The target was a FeoA family protein from Bacillales.

Target sequence: MKLTENFVGKQVRITDVSSVSDLVKRRLVDFGIMEGTVIKLKKTLPFGGPFTIESEGQWIAIRRREALNIQVEAVV

Starting binder sequence: SEIYSDVIRIKKLTFNGRIYRYFIELAEDGKHVILSIISENGNAFVLTFLKSLGKYITEKFTRKVIAIIEALGLTKDIEIPPKESEKILKLQ

This is the structural model for those sequences.
Amino acid sequence: MKLTENFVGKQVRITDVSSVSDLVKRRLVDFGIMEGTVIKLKKTLPFGGPFTIESEGQWIAIRRREALNIQVEAVV
Amino acid sequence: SEIYSDVIRIKKLTFNGRIYRYFIELAEDGKHVILSIISENGNAFVLTFLKSLGKYITEKFTRKVIAIIEALGLTKDIEIPPKESEKILKLQ
């Protein structure tokens, strides 16, 4: 499922980032975020604004158009 | 270059015993910057500036973000319904 299809507070594991731009992949890796990383959705900003996520205590904003290309799975 | 990023670190500040999170992004028009402030109770406040003005709102200018929080009365937002606190303000 897409990252953008999840509720605030849900934890998900990133499964595929092959469709995001190379610059975004590099930025995510710089923040320690890659396939297999567990993240938590913190806030969706109004009017099509960015997705905010948390990974290991860091809060990160990802533009919605890039977030649409991130696949995730539920964490049991 | 950081203003063109699609992945932005959200900064944290503590003011008057409350936690605020914020970040600045370049608007898609390339002419404005957008400051987003997320209060502890989950309310979000979105402010838009001309790019020339927004360059003074950085991690090193935390006092300017605090001044905005204080001037807009965001320290009292715990009594305001979330929808009414989600405003877009344009400063010039």
């Amino acid at each position: 499922m897409k990252l953008t299809e999840n509720f605030v507070g849900k934890q998900v594991r990133i499964t595929d980032v092959s469709s995001v731009s190379d610059l975004v992949k590099r930025r995510l890796v710089d923040f320690g975020i890659m396939e297999g990383t567990v993240i938590k959705l913190k806030k969706t900003l109004p009017f099509g604004g960015p997705f905010t996520i948390e990974s290991e205590g860091q809060w990160i904003a990802i533009r919605r158009r890039e977030a649409l290309n991130i696949q995730v799975e539920a964490v049991v | 270059s950081e203003i063109y990023s699609d992945v932005i670190r959200i900064k944290k500040l503590t003011f008057n015993g409350r936690i605020y999170r914020y970040f600045i992004e370049l608007a898609e028009d390339g002419k404005h910057v957008i400051l987003s402030i997320i209060s502890e109770n989950g309310n979000a406040f979105v402010l838009t500036f001309l790019k020339s003005l927004g360059k003074y709102i950085t991690e090193k200018f935390t006092r300017k973000v605090i001044a905005i929080i204080e001037a807009l009365g965001l320290t009292k937002d715990i009594e305001i319904p979330p929808k009414e606190s989600e405003k877009i303000l344009k400063l010039q």

All structures and outcomes described here are computed predictions, and none was measured experimentally.

Round 1 made E2M/E28K in the binder. Predicted consequence: weakened binding relative to the starting design, which remained the reference. Both glutamates lay in loops and had formed salt bridges, E2 with target R27 and E28 with target R65. The variant could not be placed reliably on the target, so its contacts were unknown. Methionine removed one negative charge and lysine reversed the other, and either could have been costly opposite an arginine.

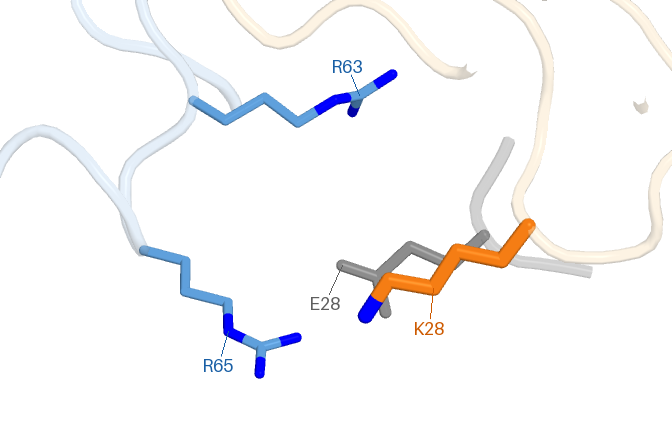
Binder mutation E28K near target R63 and R65, with the old side chain in gray, the new one in orange and target residues in blue. Here and below, any dashes link polar atoms that lie close in one sampled model; the text goes by what most predictions agree on, which may be fewer bonds.

Round 2 tested R9L/E25D, and the predicted effect on binding was strongly unfavorable. In the reference, R9 on the binder's first strand rested against target F31 and hydrogen-bonded to Q58, while E25 on the third strand touched target P50 and paired with R63. No dependable complex emerged for the variant. Leucine has no side-chain hydrogen-bonding group, and aspartate offers less reach and less nonpolar surface than glutamate, but the two effects could not be separated.

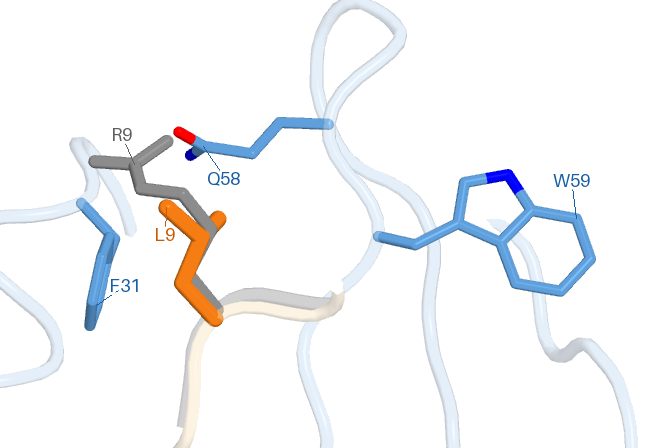
Binder R9L with target F31, Q58 and W59.

Round 3 introduced I8L/I88T, which the model suggested would leave binding about the same. Binder L8 kept the backbone hydrogen bond that I8 had made with target A61, as might be expected of an interaction that does not use the side chain. Position 88, in a binder helix, made no lasting target contact as either residue. Elsewhere, the salt bridge between binder D6 and target R65 disappeared without evident cost. The reference was unchanged.

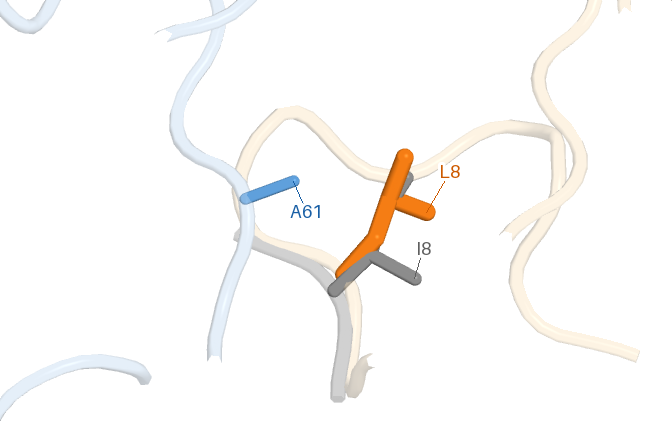
Binder I8L with target A61.

Round 4 brought L26I/I38F. Computed consequence: weaker binding. Binder L26 had hydrogen-bonded to target R63 through its backbone, and I38, on the fourth strand, had only grazed target K43 and T52. The variant's position on the target was uncertain. Branching next to the backbone at 26 or a bulky ring at 38 may have disturbed the fit, and neither mutation was kept.

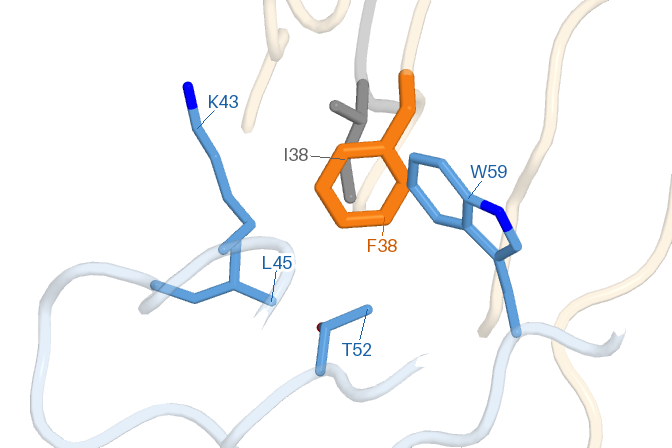
Binder I38F with target K43, L45, T52 and W59.

In round 5, the expected effect of I8V/I10V on binding was favorable, and the variant became the reference. Each mutation shortened a side chain by one carbon. Binder V8 retained the backbone hydrogen bond with target A61. V10 retained its backbone bond with target W59 and still lay against W59, I60 and A61, although it no longer reached T52.

New contacts appeared elsewhere: binder V7 met target I62, D77 formed a salt bridge with target K43, and E79 settled against target F47. The smaller side chains may have let the binder seat itself better along the target's strand, though neither valine could be credited alone.

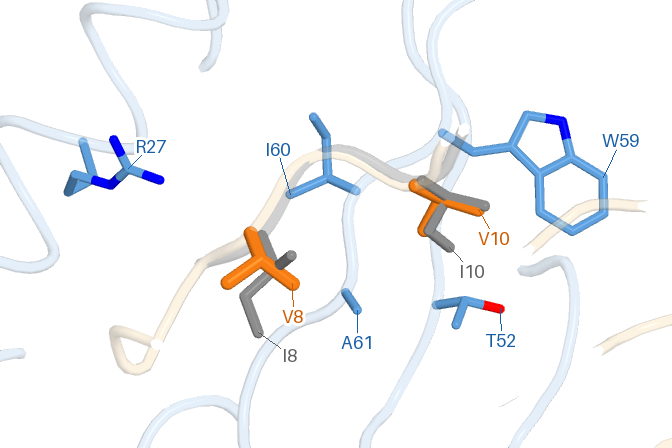
Binder I8V/I10V with target R27, T52, W59, I60 and A61.

Round 6 examined R9P/K83E, which would, by prediction, compromise binding. Binder P9 still touched target F31 but lost the arginine's hydrogen bond to Q58. Helical position 83 had no persistent target contact before or after. The recently gained contacts of binder D77 with target K43 and E79 with F47 also vanished. Proline lacks a backbone NH and fits poorly in most strands, so it plausibly disturbed the segment between V8 and V10, although K83E may have contributed. The reference stood.

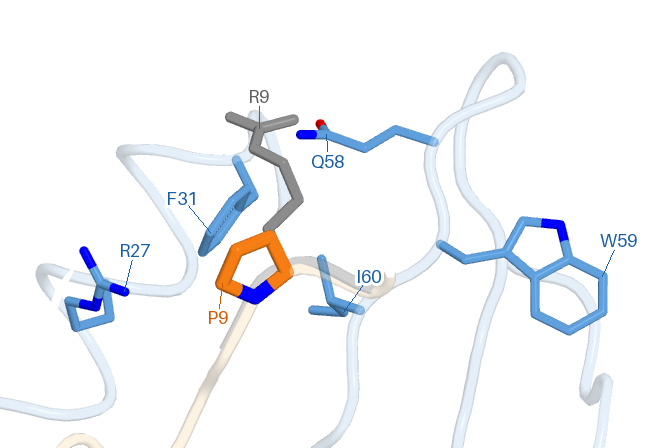
Binder R9P with target R27, F31, Q58, W59 and I60.

Round 7 made the single mutation D6L. Modelled consequence: reduced binding. In its binder loop, D6 had contacted target V24, R63 and E66, formed salt bridges with R63 and R65, and shared a backbone hydrogen bond with R63. Leucine preserved only the contact with V24. It removed a potentially repulsive approach to target E66, but that relief apparently did not repay the lost polar interactions, and D6 was retained.

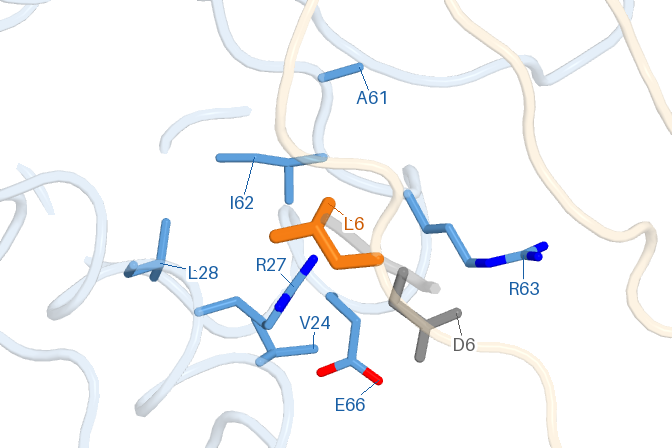
Binder D6L with target V24, R27, L28, A61, I62, R63 and E66.

For D6Y/V7I, in round 8, the computed effect on binding was severely unfavorable. Tyrosine removed the same charge as leucine had, while adding a large ring. Binder V7 had been nestled among target V24, R27, L28, F31 and I62, with a backbone hydrogen bond to R27, so there may have been little room for isoleucine. With no trustworthy model of the complex, crowding remained an inference, and the loss could not be divided between the mutations.

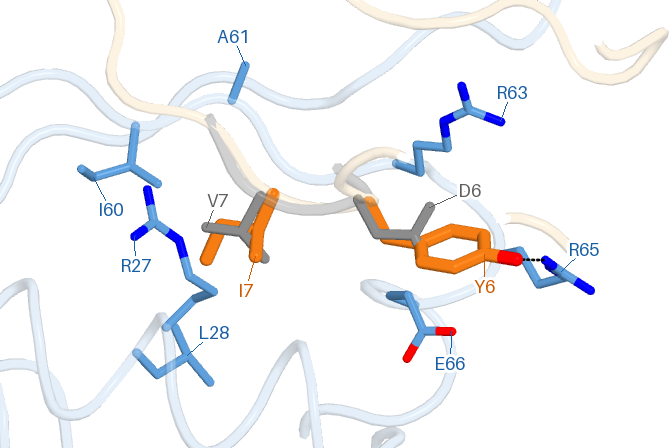
Binder D6Y/V7I with target R27, L28, I60, A61, R63, R65 and E66.

Round 9 tried L26V alone, and the model indicated that binding would probably suffer. Binder V26 made the same backbone hydrogen bond to target R63 as leucine, so the contacts did not explain the decline. Both this valine and the isoleucine of round 4 branch next to the backbone, which hinted that leucine's shape mattered within the binder itself. L26 stayed in the reference.

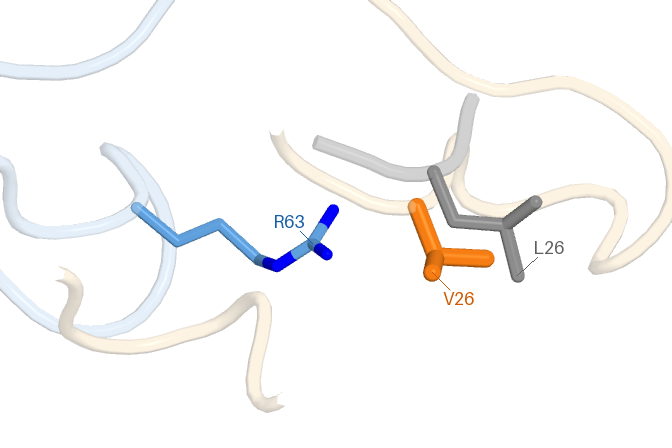
Binder L26V with target R63.

Round 10 combined E28D/D77E. Predicted consequence: strengthened binding, with both mutations carried into a new reference. Each kept a negative charge in a binder loop and altered its reach. The shorter D28 formed salt bridges with target R63 and R65, where glutamate had engaged only R65, and the longer E77 maintained the bridge to target K43. The contact with target P46 passed from binder V46 to A44. The added pairing with R63 was a plausible source of the gain, but the mutations were not tested separately.

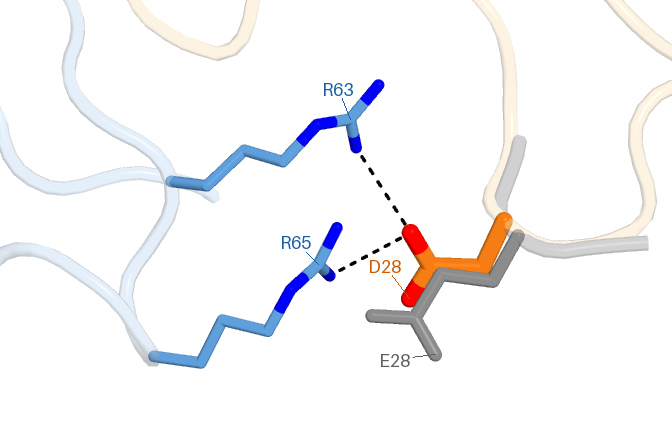
Binder E28D with target R63 and R65.

The modelled effect of R21Y/E79L on binding, in round 11, was strongly unfavorable. Binder Y21 lay against target W59 as arginine had, and L79 lay against target F47 as glutamate had. The unchanged partners offered no explanation for so large a loss. Placing more hydrophobic side chains beside these aromatic residues was evidently no guarantee of improvement, and the pair was discarded.

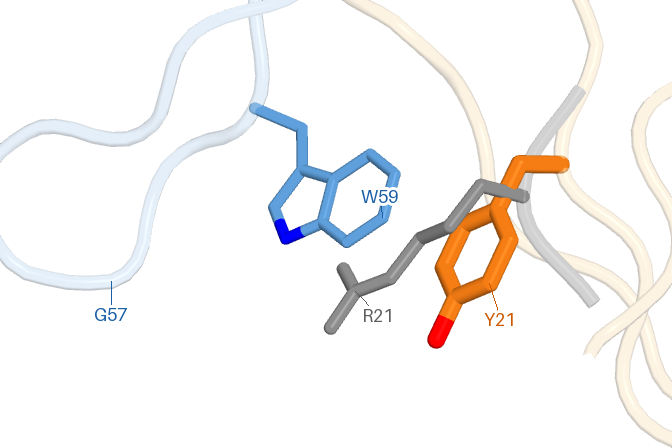
Binder R21Y with target G57 and W59.

Round 12 paired V7A/E25D, which would be expected to impair binding greatly. In this reference, binder V7 fitted against target V24, R27, F31 and I60, and E25 still contacted target P50 and bridged to R63. The variant gave no reliable bound arrangement. Alanine probably left the nonpolar patch underfilled, and aspartate may have drawn a charge too close to P50. E25D had now appeared in two heavily penalized variants, though never by itself.

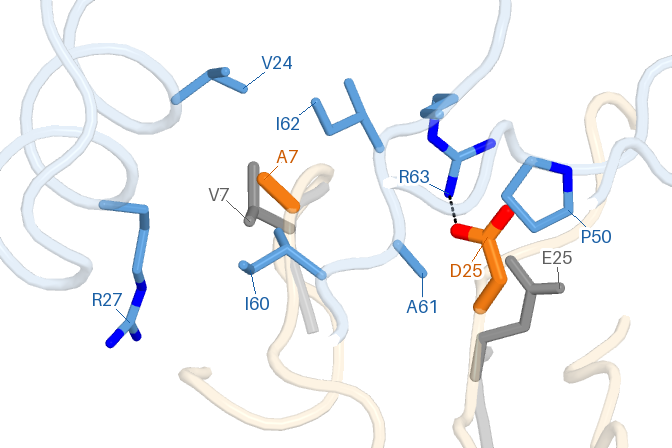
Binder V7A/E25D with target V24, R27, P50, I60, A61, I62 and R63.

Round 13 introduced D28W/I38H. Computed consequence: much weaker binding. Binder D28 had been paired with target R63 and R65, and I38 by now sat against target K43 and L45. How the variant would dock was unresolved. Tryptophan could not supply the salt bridges, and histidine put a polar ring where an aliphatic side chain had met L45. Either change could have accounted for the loss, and neither was retained.

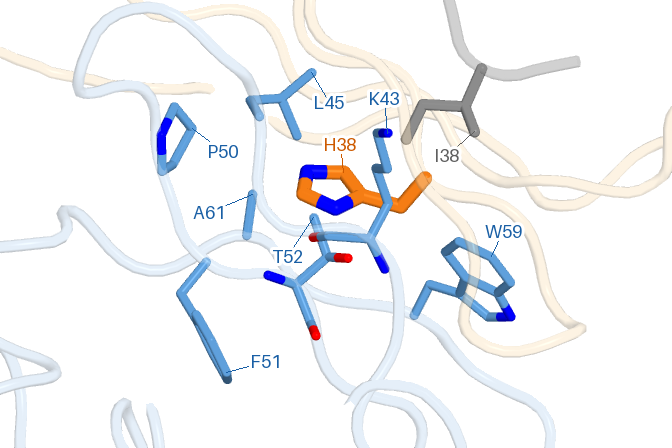
Binder I38H, laid onto the earlier design's pose, with target K43, L45, P50, F51, T52, W59 and A61.

In round 14, A44R/E77M had a markedly unfavorable predicted effect on binding. The small A44, on the binder's fifth strand, had touched target P46, and E77 had paired with target K43. Again the model found no convincing placement. Together the mutations added a long, positive side chain and removed a negative one near the target's lysine, so crowding and poorer charge complementarity were both possible causes.

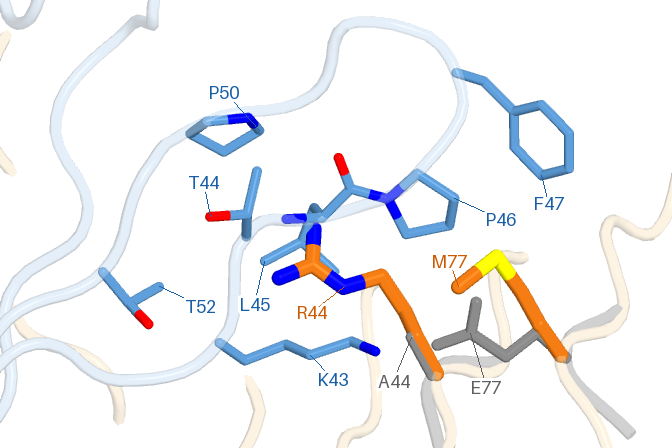
Binder A44R/E77M, laid onto the earlier design's pose, with target K43, T44, L45, P46, F47, P50 and T52.

Round 15 made only I19T, which by the model's estimate would badly compromise binding. Neither residue at this position on the binder's third strand kept contact with the target. Yet binder I38 lost target L45, A44 lost P46, and E77 lost its salt bridge to K43. The effect was therefore probably indirect: isoleucine may have supported the binder's sheet and held those residues in place in a way that the smaller, polar threonine could not. The reference kept I19.

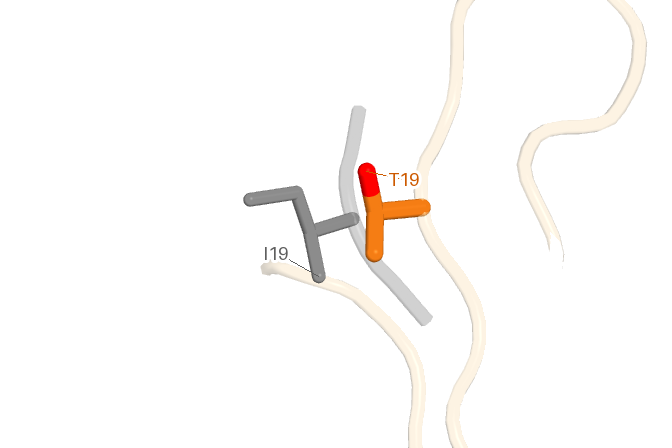
Binder I19T, with no target residue close enough to be drawn.

Round 16 tested V8A/F23Y. Expected consequence: greatly weakened binding, with no well-defined complex. Binder V8 had supplied the backbone hydrogen bond to target A61, and F23 had occupied a largely nonpolar surface formed by target L45, P50, T52 and A61. A tyrosine hydroxyl might have been hard to accommodate there. Alanine, meanwhile, favors strands less than the isoleucine, leucine and valine previously tolerated at position 8. The two explanations could not be distinguished.

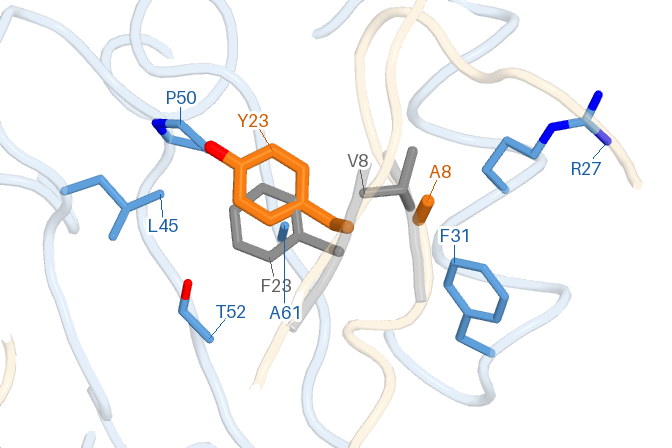
Binder V8A/F23Y with target R27, F31, L45, P50, T52 and A61.

For E25M, in round 17, the computed effect on binding was favorable, and the variant became the reference. Binder M25 gave up the salt bridge to target R63 but lay against P50, A61 and R63 itself. A long, flexible, nonpolar side chain apparently suited this surface better than a carboxylate, perhaps because binder D6 and D28 already paired with the arginine. This reading also fitted the poor showing of both variants with aspartate here, which kept the charge and sacrificed length.

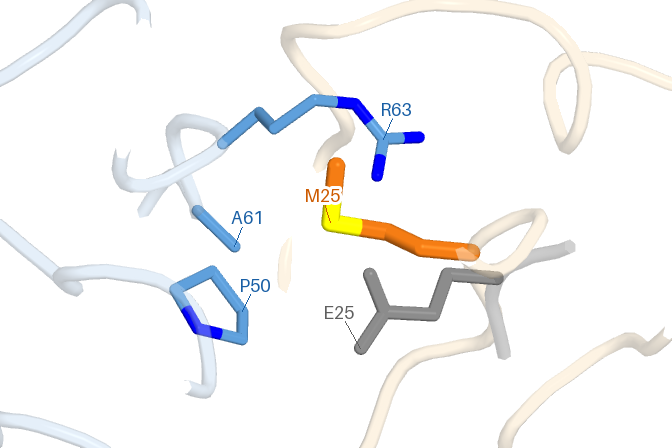
Binder E25M with target P50, A61 and R63.

The best design overall carried I8V/I10V/E25M/E28D/D77E. It was predicted to bind far better than the starting design, and its interface was modelled with confidence.

Final binder sequence: SEIYSDVVRVKKLTFNGRIYRYFIMLADDGKHVILSIISENGNAFVLTFLKSLGKYITEKFTRKVIAIIEALGLTKEIEIPPKESEKILKLQ

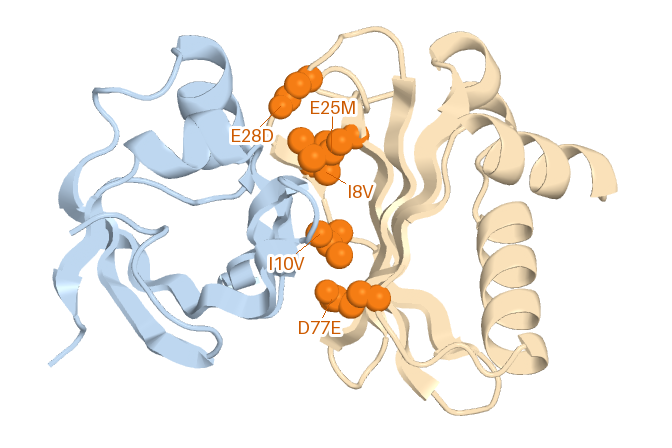
The whole final complex, with the target in pale blue, the binder in pale orange and side chains that differ from the start as orange spheres.

The predictions favored a binder that ran alongside the target's W59–R63 segment, making backbone hydrogen bonds from positions 6, 8 and 10. Valines at 8 and 10 served well together, with R9 between them reaching target F31 and Q58. Nonpolar side chains of the appropriate size filled the neighboring surfaces: V7 against target V24, L28, F31 and I60, F23 and M25 over the patch around P50 and A61, and I38 and the small A44 at L45 and P46.

Around this center, the models favored acidic binder residues opposite the target's basic ones: E2 at R27, aspartates 6 and 28 at R63, and E77 at K43. Position 25 was the exception, where nonpolar contact appeared to be worth more than a salt bridge.

The clearest things to avoid, each from a single mutation, were leucine in place of D6, valine in place of L26 and threonine in place of I19, a residue that mattered without touching the target. Paired mutations argued more tentatively against removing the other peripheral acids, resizing V7, shortening position 8 to alanine or 25 to aspartate, replacing R9, exchanging R21 and E79 for more hydrophobic residues, and adding bulk or polarity at 23, 38 or 44.